# Mutating a minibinder against profilin

The surface this binder covers lies on profilin, an actin-binding protein, and is formed mainly by the helices at the two ends of its chain. It offers aromatic and aliphatic side chains bordered by polar ones. The binder, 68 residues long, meets it with the second of its three helices.

Target sequence: MSWDSYIDNLVAQTKDASGTAHSDRACIIGLDGGAPWTTAGHANALKLQGTEGANIAKCFKSKDFSAFMAGGVHAEGLKYQFLREEDAKLVLAKKKGEGAITLQASKTAIVIAHCPEGGQQGNTNKGVSVIAEYLESLGM

Starting binder: QELRPMTEAEIEAELERMRREAAASGDRDKEMIAMEFHFQLFLYRRNGGRMTPRLQREANELIRLARQ

All structures and outcomes here come from computation, and none has been measured. Each variant is built on the baseline, the best design so far, and compared with it. Mutations are always in the binder.

## D29E, F42Y and R54F

Binder F42 lies against target E133, Y134 and S137, while D29 and R54 have no lasting partner. Should the binder carry these three mutations, its predicted affinity holds steady, so the baseline stays.

Y42 leans on target V130 and Y134 and hydrogen-bonds to their backbone. E29 and F54 find no partner. New hydrogen bonds evidently need not bring a net gain.

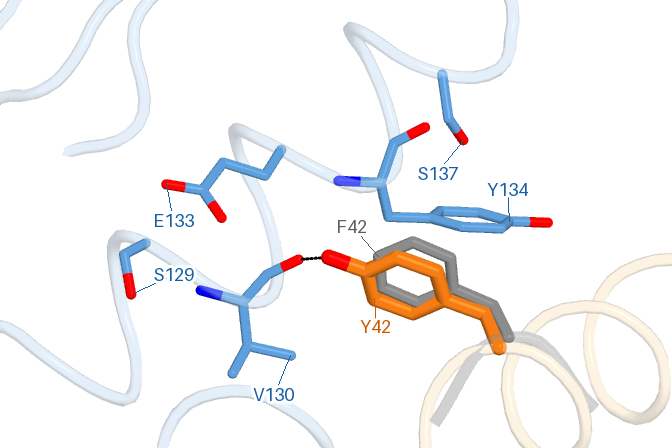
F42Y beside target V130, E133 and Y134, with the old side chain gray, the new one orange and target residues blue. The close-ups each come from a single predicted structure, whose polar contacts are dashed; a bond that most other predictions lack is treated as absent in the text.

## H38R, F42D and L43E

Binder H38 rests on target Y134 and hydrogen-bonds to it, F42 covers the same tyrosine, and L43 meets target Q13. Predicted binding strength seems lower than the baseline's.

The variant has no reliable placement on profilin. Three charges on a largely nonpolar face are probably costly to bury.

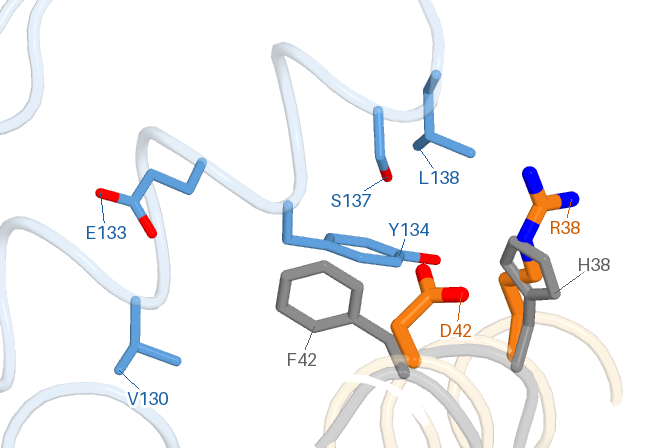
F42D and H38R overlaid on the baseline pose, near target E133, Y134 and L138.

## M35W, F39W and R46K

Binder M35 contacts target W3 and Y6, and F39 nestles among target Y6, N9, V130, I131 and Y134. R46 touches target V130 and forms a salt bridge with E133. If tested, this variant is expected to come out behind the baseline.

Its position is uncertain. Lysine preserves the charge, so crowding by two tryptophans is a plausible cause.

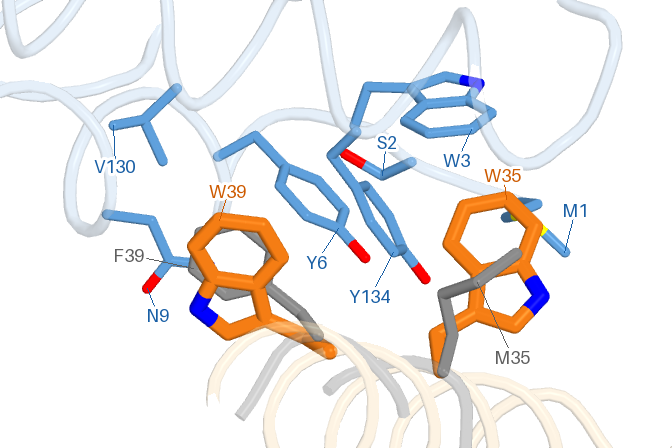
F39W and M35W overlaid on the baseline pose, near target W3, Y6 and Y134.

## F39L

This mutation swaps the ring that spans both target helices for a smaller aliphatic group. The variant is predicted to bind about the same and is not kept.

L39 retains target Y6, N9, I131 and Y134, loses V130 and adds a backbone hydrogen bond with Y134. Binder M32 gains target W3, while Q40 and L43 gain target N9, perhaps compensating for the lost bulk.

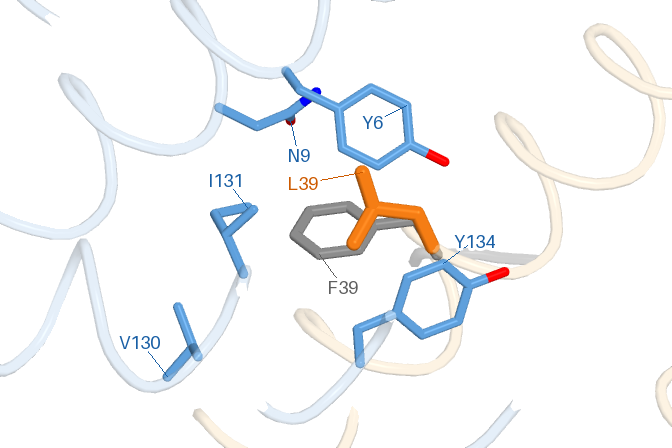
F39L among target Y6, N9, V130, I131 and Y134.

## R28M, H38F and L43Q

Binder R28 grazes target M1, H38 bonds to target Y134, and L43 lies against target Q13. What these mutations do, in the prediction, is reduce binding.

No dependable pose emerges. Phenylalanine is bulkier than histidine and glutamine more polar than leucine, and either could disturb the fit.

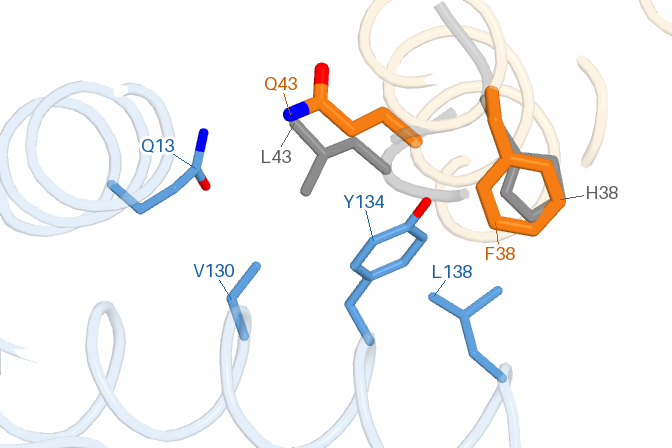
H38F and L43Q overlaid on the baseline pose, near target Q13 and Y134.

## E36R, F39M and R46M

Binder E36 hydrogen-bonds to target N9, F39 fills the middle of the site, and R46 pairs with target E133. Judged against the baseline, the modelled hold is looser.

The docking is unclear. Methionine cannot form the salt bridge, but the charge reversal or the lost ring could matter as much.

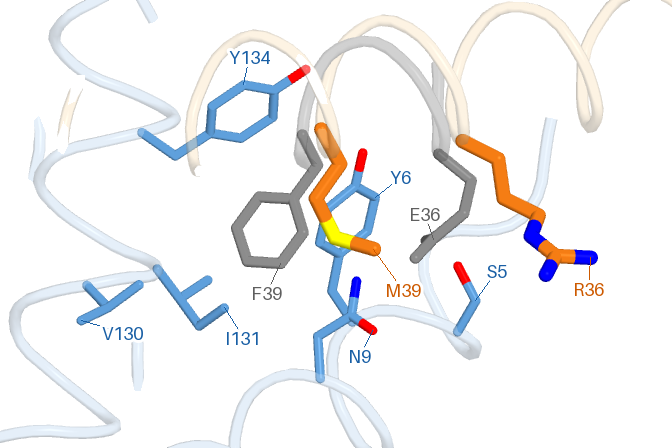
F39M and E36R overlaid on the baseline pose, near target Y6, N9 and Y134.

## F42L

Here leucine replaces the binder ring lying over target E133, Y134 and S137. With F42L, predicted affinity falls.

The binder no longer settles convincingly. Since this mutation stands alone, it suggests that position 42 needs more than hydrophobicity, probably a flat ring against target Y134.

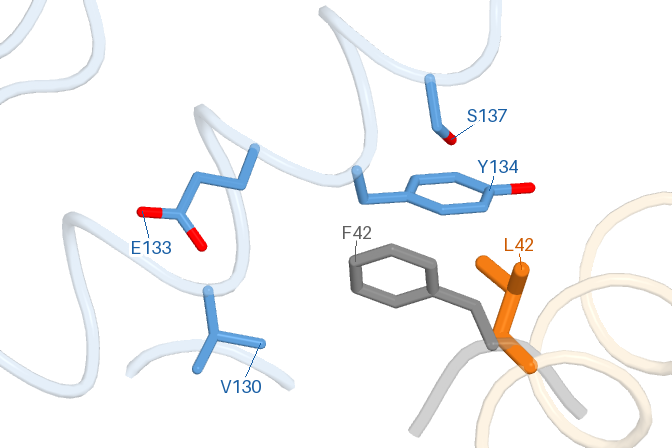
F42L overlaid on the baseline pose, near target E133, Y134 and S137.

## M35L, Q40S and F42M

Binder M35 touches target W3 and Y6, Q40 has no regular partner, and F42 covers target Y134. Computed binding strength seems below the baseline's.

The pose is too doubtful to interpret. Losing the ring at 42 would fit the F42L result, though the other mutations may contribute.

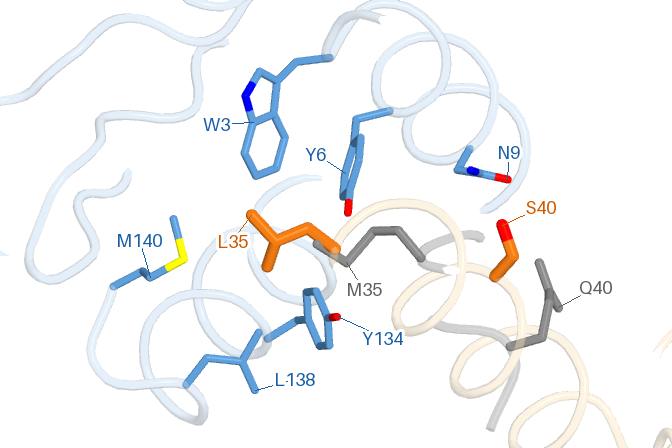
M35L and Q40S with target W3, Y6, N9 and L138.

## F39L, L43K and R46E

These mutations alter the binder's central ring, its contact with target Q13 and its salt bridge to target E133. The variant is expected to trail the baseline.

No trustworthy arrangement is found. F39L alone is tolerated, so suspicion falls on the new charges, especially E46, which could repel target E133.

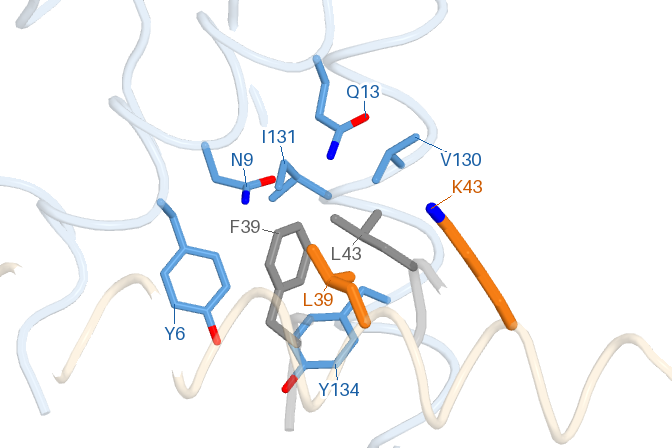
F39L and L43K with target Y6, N9, Q13 and Y134.

## E31G, F42Q and R46Y

Binder E31 brushes target M1, while F42 and R46 both engage target E133 and its neighbors. This variant is predicted to bind worse.

Its placement is unresolved. It gives up both the ring at 42 and the charge at 46, and glycine may also weaken the helix.

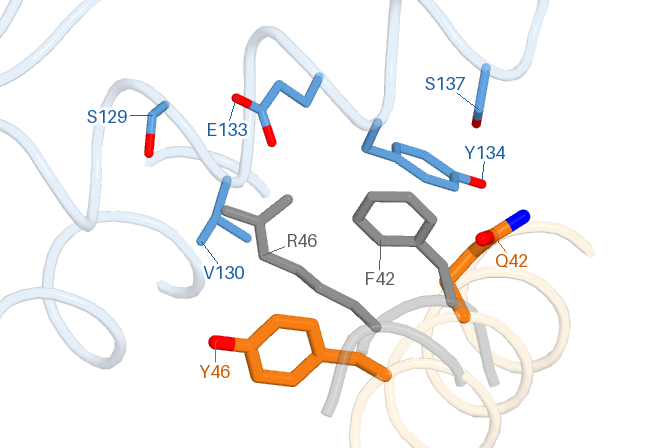
F42Q and R46Y overlaid on the baseline pose, near target V130, E133 and Y134.

## F42Y, R54F and L55Q

Binder F42 sits over target E133, Y134 and S137, whereas R54 and L55, on the third helix, make no persistent contact. These mutations boost predicted binding greatly, and the variant becomes the baseline.

Y42 rests on target Y134, F54 lies across target D8, N9 and A12, and Q55 skims target Q13. Binder Q40 takes over from E36 in hydrogen-bonding to target N9.

Recruiting the third helix probably helps by widening the interface. Yet F42Y and R54F bring no gain when accompanied by D29E instead of L55Q, so the combination seems to matter.

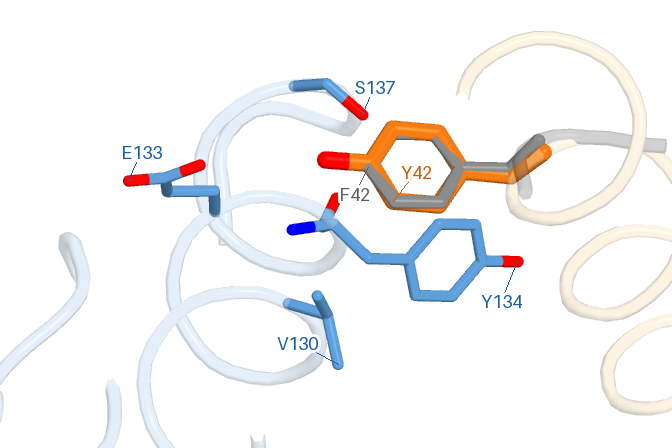
F42Y beside target V130, E133, Y134 and S137.

## E8R

Binder E8, on the first helix, has no lasting contact with profilin. Against the new baseline, the variant's modelled hold is far looser, and it is discarded.

R8 also stays clear of the target, and binder Y42 even gains a hydrogen bond to the target V130 backbone. The contacts do not explain the drop.

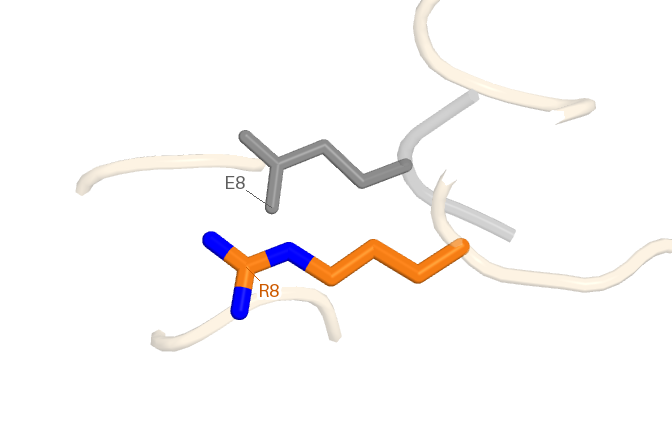
E8R, with the old binder overlaid on the new pose and no target residue close enough to draw.

## H38G

This mutation removes the binder side chain that rests on and hydrogen-bonds to target Y134. Should the binder carry H38G, its predicted affinity rises, making this the baseline.

G38 only grazes target Y134, but its neighbors gain. Binder M35 reaches target L138, F39 forms a backbone hydrogen bond with target Y134, and Y42 meets target V130. Removing bulk may let the helix sit more snugly, consistent with the earlier losses of variants carrying arginine or phenylalanine here.

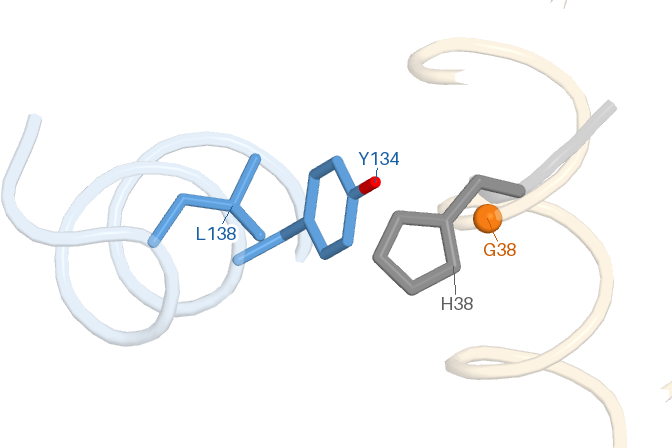
H38G beside target Y134 and L138.

## N60R

Binder N60, on the third helix, has no regular target partner. Predicted binding strength seems level with the baseline, which is retained.

R60 finds no partner either, so the added charge probably just faces solvent.

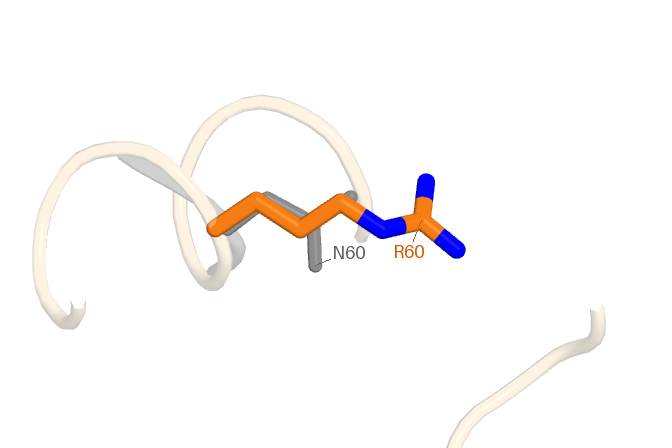
N60R, with no target residue close enough to draw.

## D27S, D29E and E58R

Binder D27 sits in a loop without steady contacts. D29 now touches target M1 and hydrogen-bonds to its backbone, and E58 brushes target N9. The variant is expected to come out ahead, and it becomes the baseline.

S27 remains free, E29 only skims target M1, and R58 lightly meets target M1 and S5. Binder E36 regains its hydrogen bond to target N9 and adds a backbone one with Y6. Less negative charge nearby may help E36 settle, though no mutation can be credited individually.

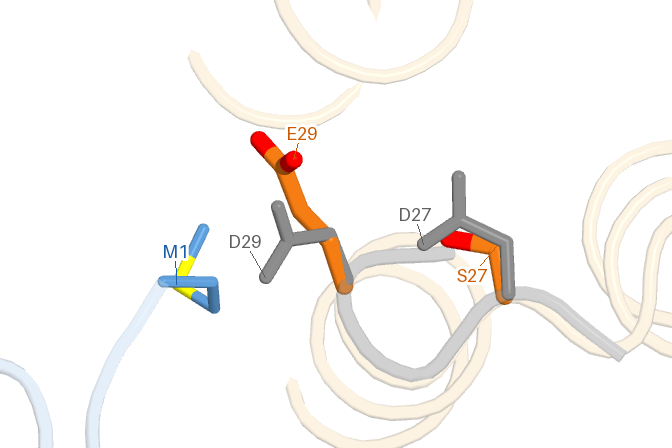
D29E and D27S, shown with target M1.

## F39W, Y42W and L62Y

Binder F39 occupies the central hollow, Y42 lies on target V130 and Y134, and L62 grazes target M1. This variant is predicted to bind far worse and is dropped.

W39 trades target Y6 for Q13, W42 spreads over target E133, Y134 and S137, and Y62 has no lasting contact. Despite some new contacts, binder I33, E36 and Q40 lose links to target M1, Y6 and N9 respectively. The larger rings may pry the binder off profilin's first helix.

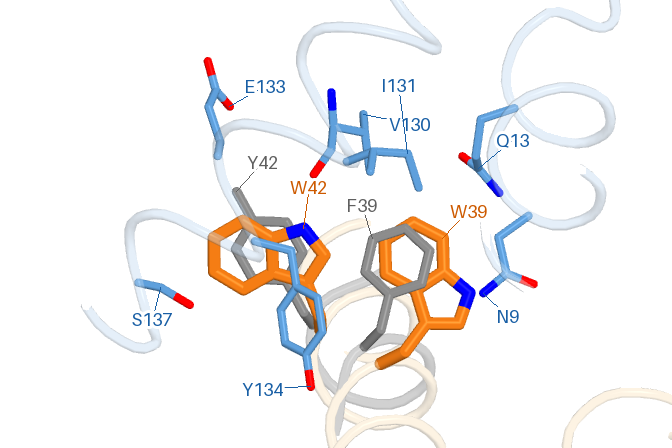
F39W and Y42W among target N9, Q13, V130 and Y134.

## R46Y, L62I and L65Y

Binder R46 forms the salt bridge with target E133, while L62 and L65 just reach target M1. These mutations reduce predicted binding, so the baseline stands.

Y46 leans on target V130, binder I62, Y65 and E36 gather against target M1, and binder N47 hydrogen-bonds to target Q13. However, the salt bridge disappears, and E36 lets go of target Y6 and N9. The gains at the edges apparently cannot repay those losses.

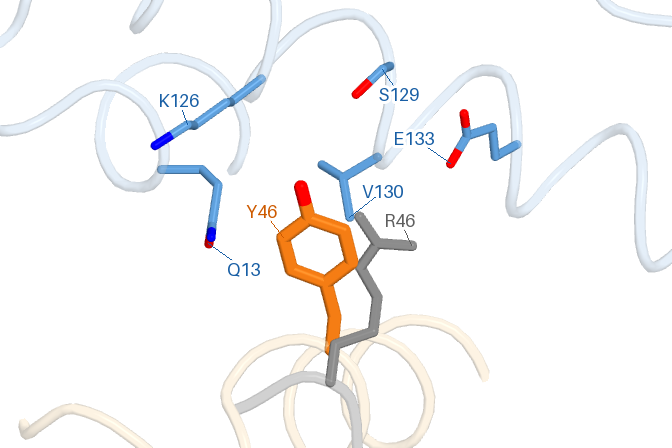
R46Y near target K126, V130 and E133.

## F39I

Binder F39 contacts target Y6, N9, V130, I131 and Y134. Judged against the baseline, the isoleucine variant's modelled hold is looser, and it is set aside.

I39 keeps target Y6, N9 and Y134 but loses V130, I131 and the backbone hydrogen bond with Y134. Binder E36 also loses its bond to target Y6. Leucine, tolerated on the starting design, still reaches I131, so isoleucine's branching near the backbone may be the problem.

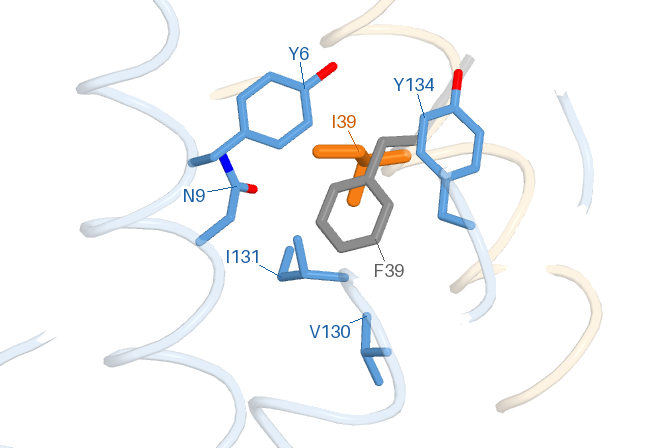
F39I among target Y6, N9, V130, I131 and Y134.

## What profilin wants from a binder

The best design carries D27S, D29E, H38G, F42Y, R54F, L55Q and E58R. Its modelled interface is confident, and it is predicted to bind far better than the starting binder.

Final binder: QELRPMTEAEIEAELERMRREAAASGSREKEMIAMEFGFQLYLYRRNGGRMTPFQQRRANELIRLARQ

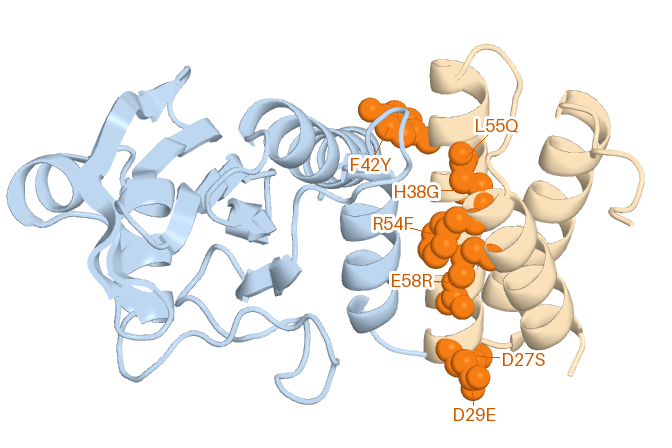
The final complex, with profilin pale blue, the binder pale orange and side chains that differ from the start as orange spheres.

The predictions favor a nonpolar stripe along the binder's second helix. M32, I33 and M35 cover target M1 to W3, with M35 also reaching target L138 and M140, and L43 meets target Q13 and V130. Position 39 bridges both target helices and suits phenylalanine, or leucine in the starting design. Position 42 prefers tyrosine or phenylalanine against target Y134, while position 38 does better with glycine than histidine.

Around that stripe, the favored design has binder E36 and Q40 hydrogen-bonding to target N9, R46 pairing with target E133, and F54 covering target D8, N9 and A12. Every variant replacing R46 loses ground, though none changes it alone.

The predictions argue against isoleucine at binder position 39, leucine at 42 and, for unclear reasons, arginine at 8. On the weaker evidence of combined mutations, they also discourage tryptophans or new charges in the middle of the interface.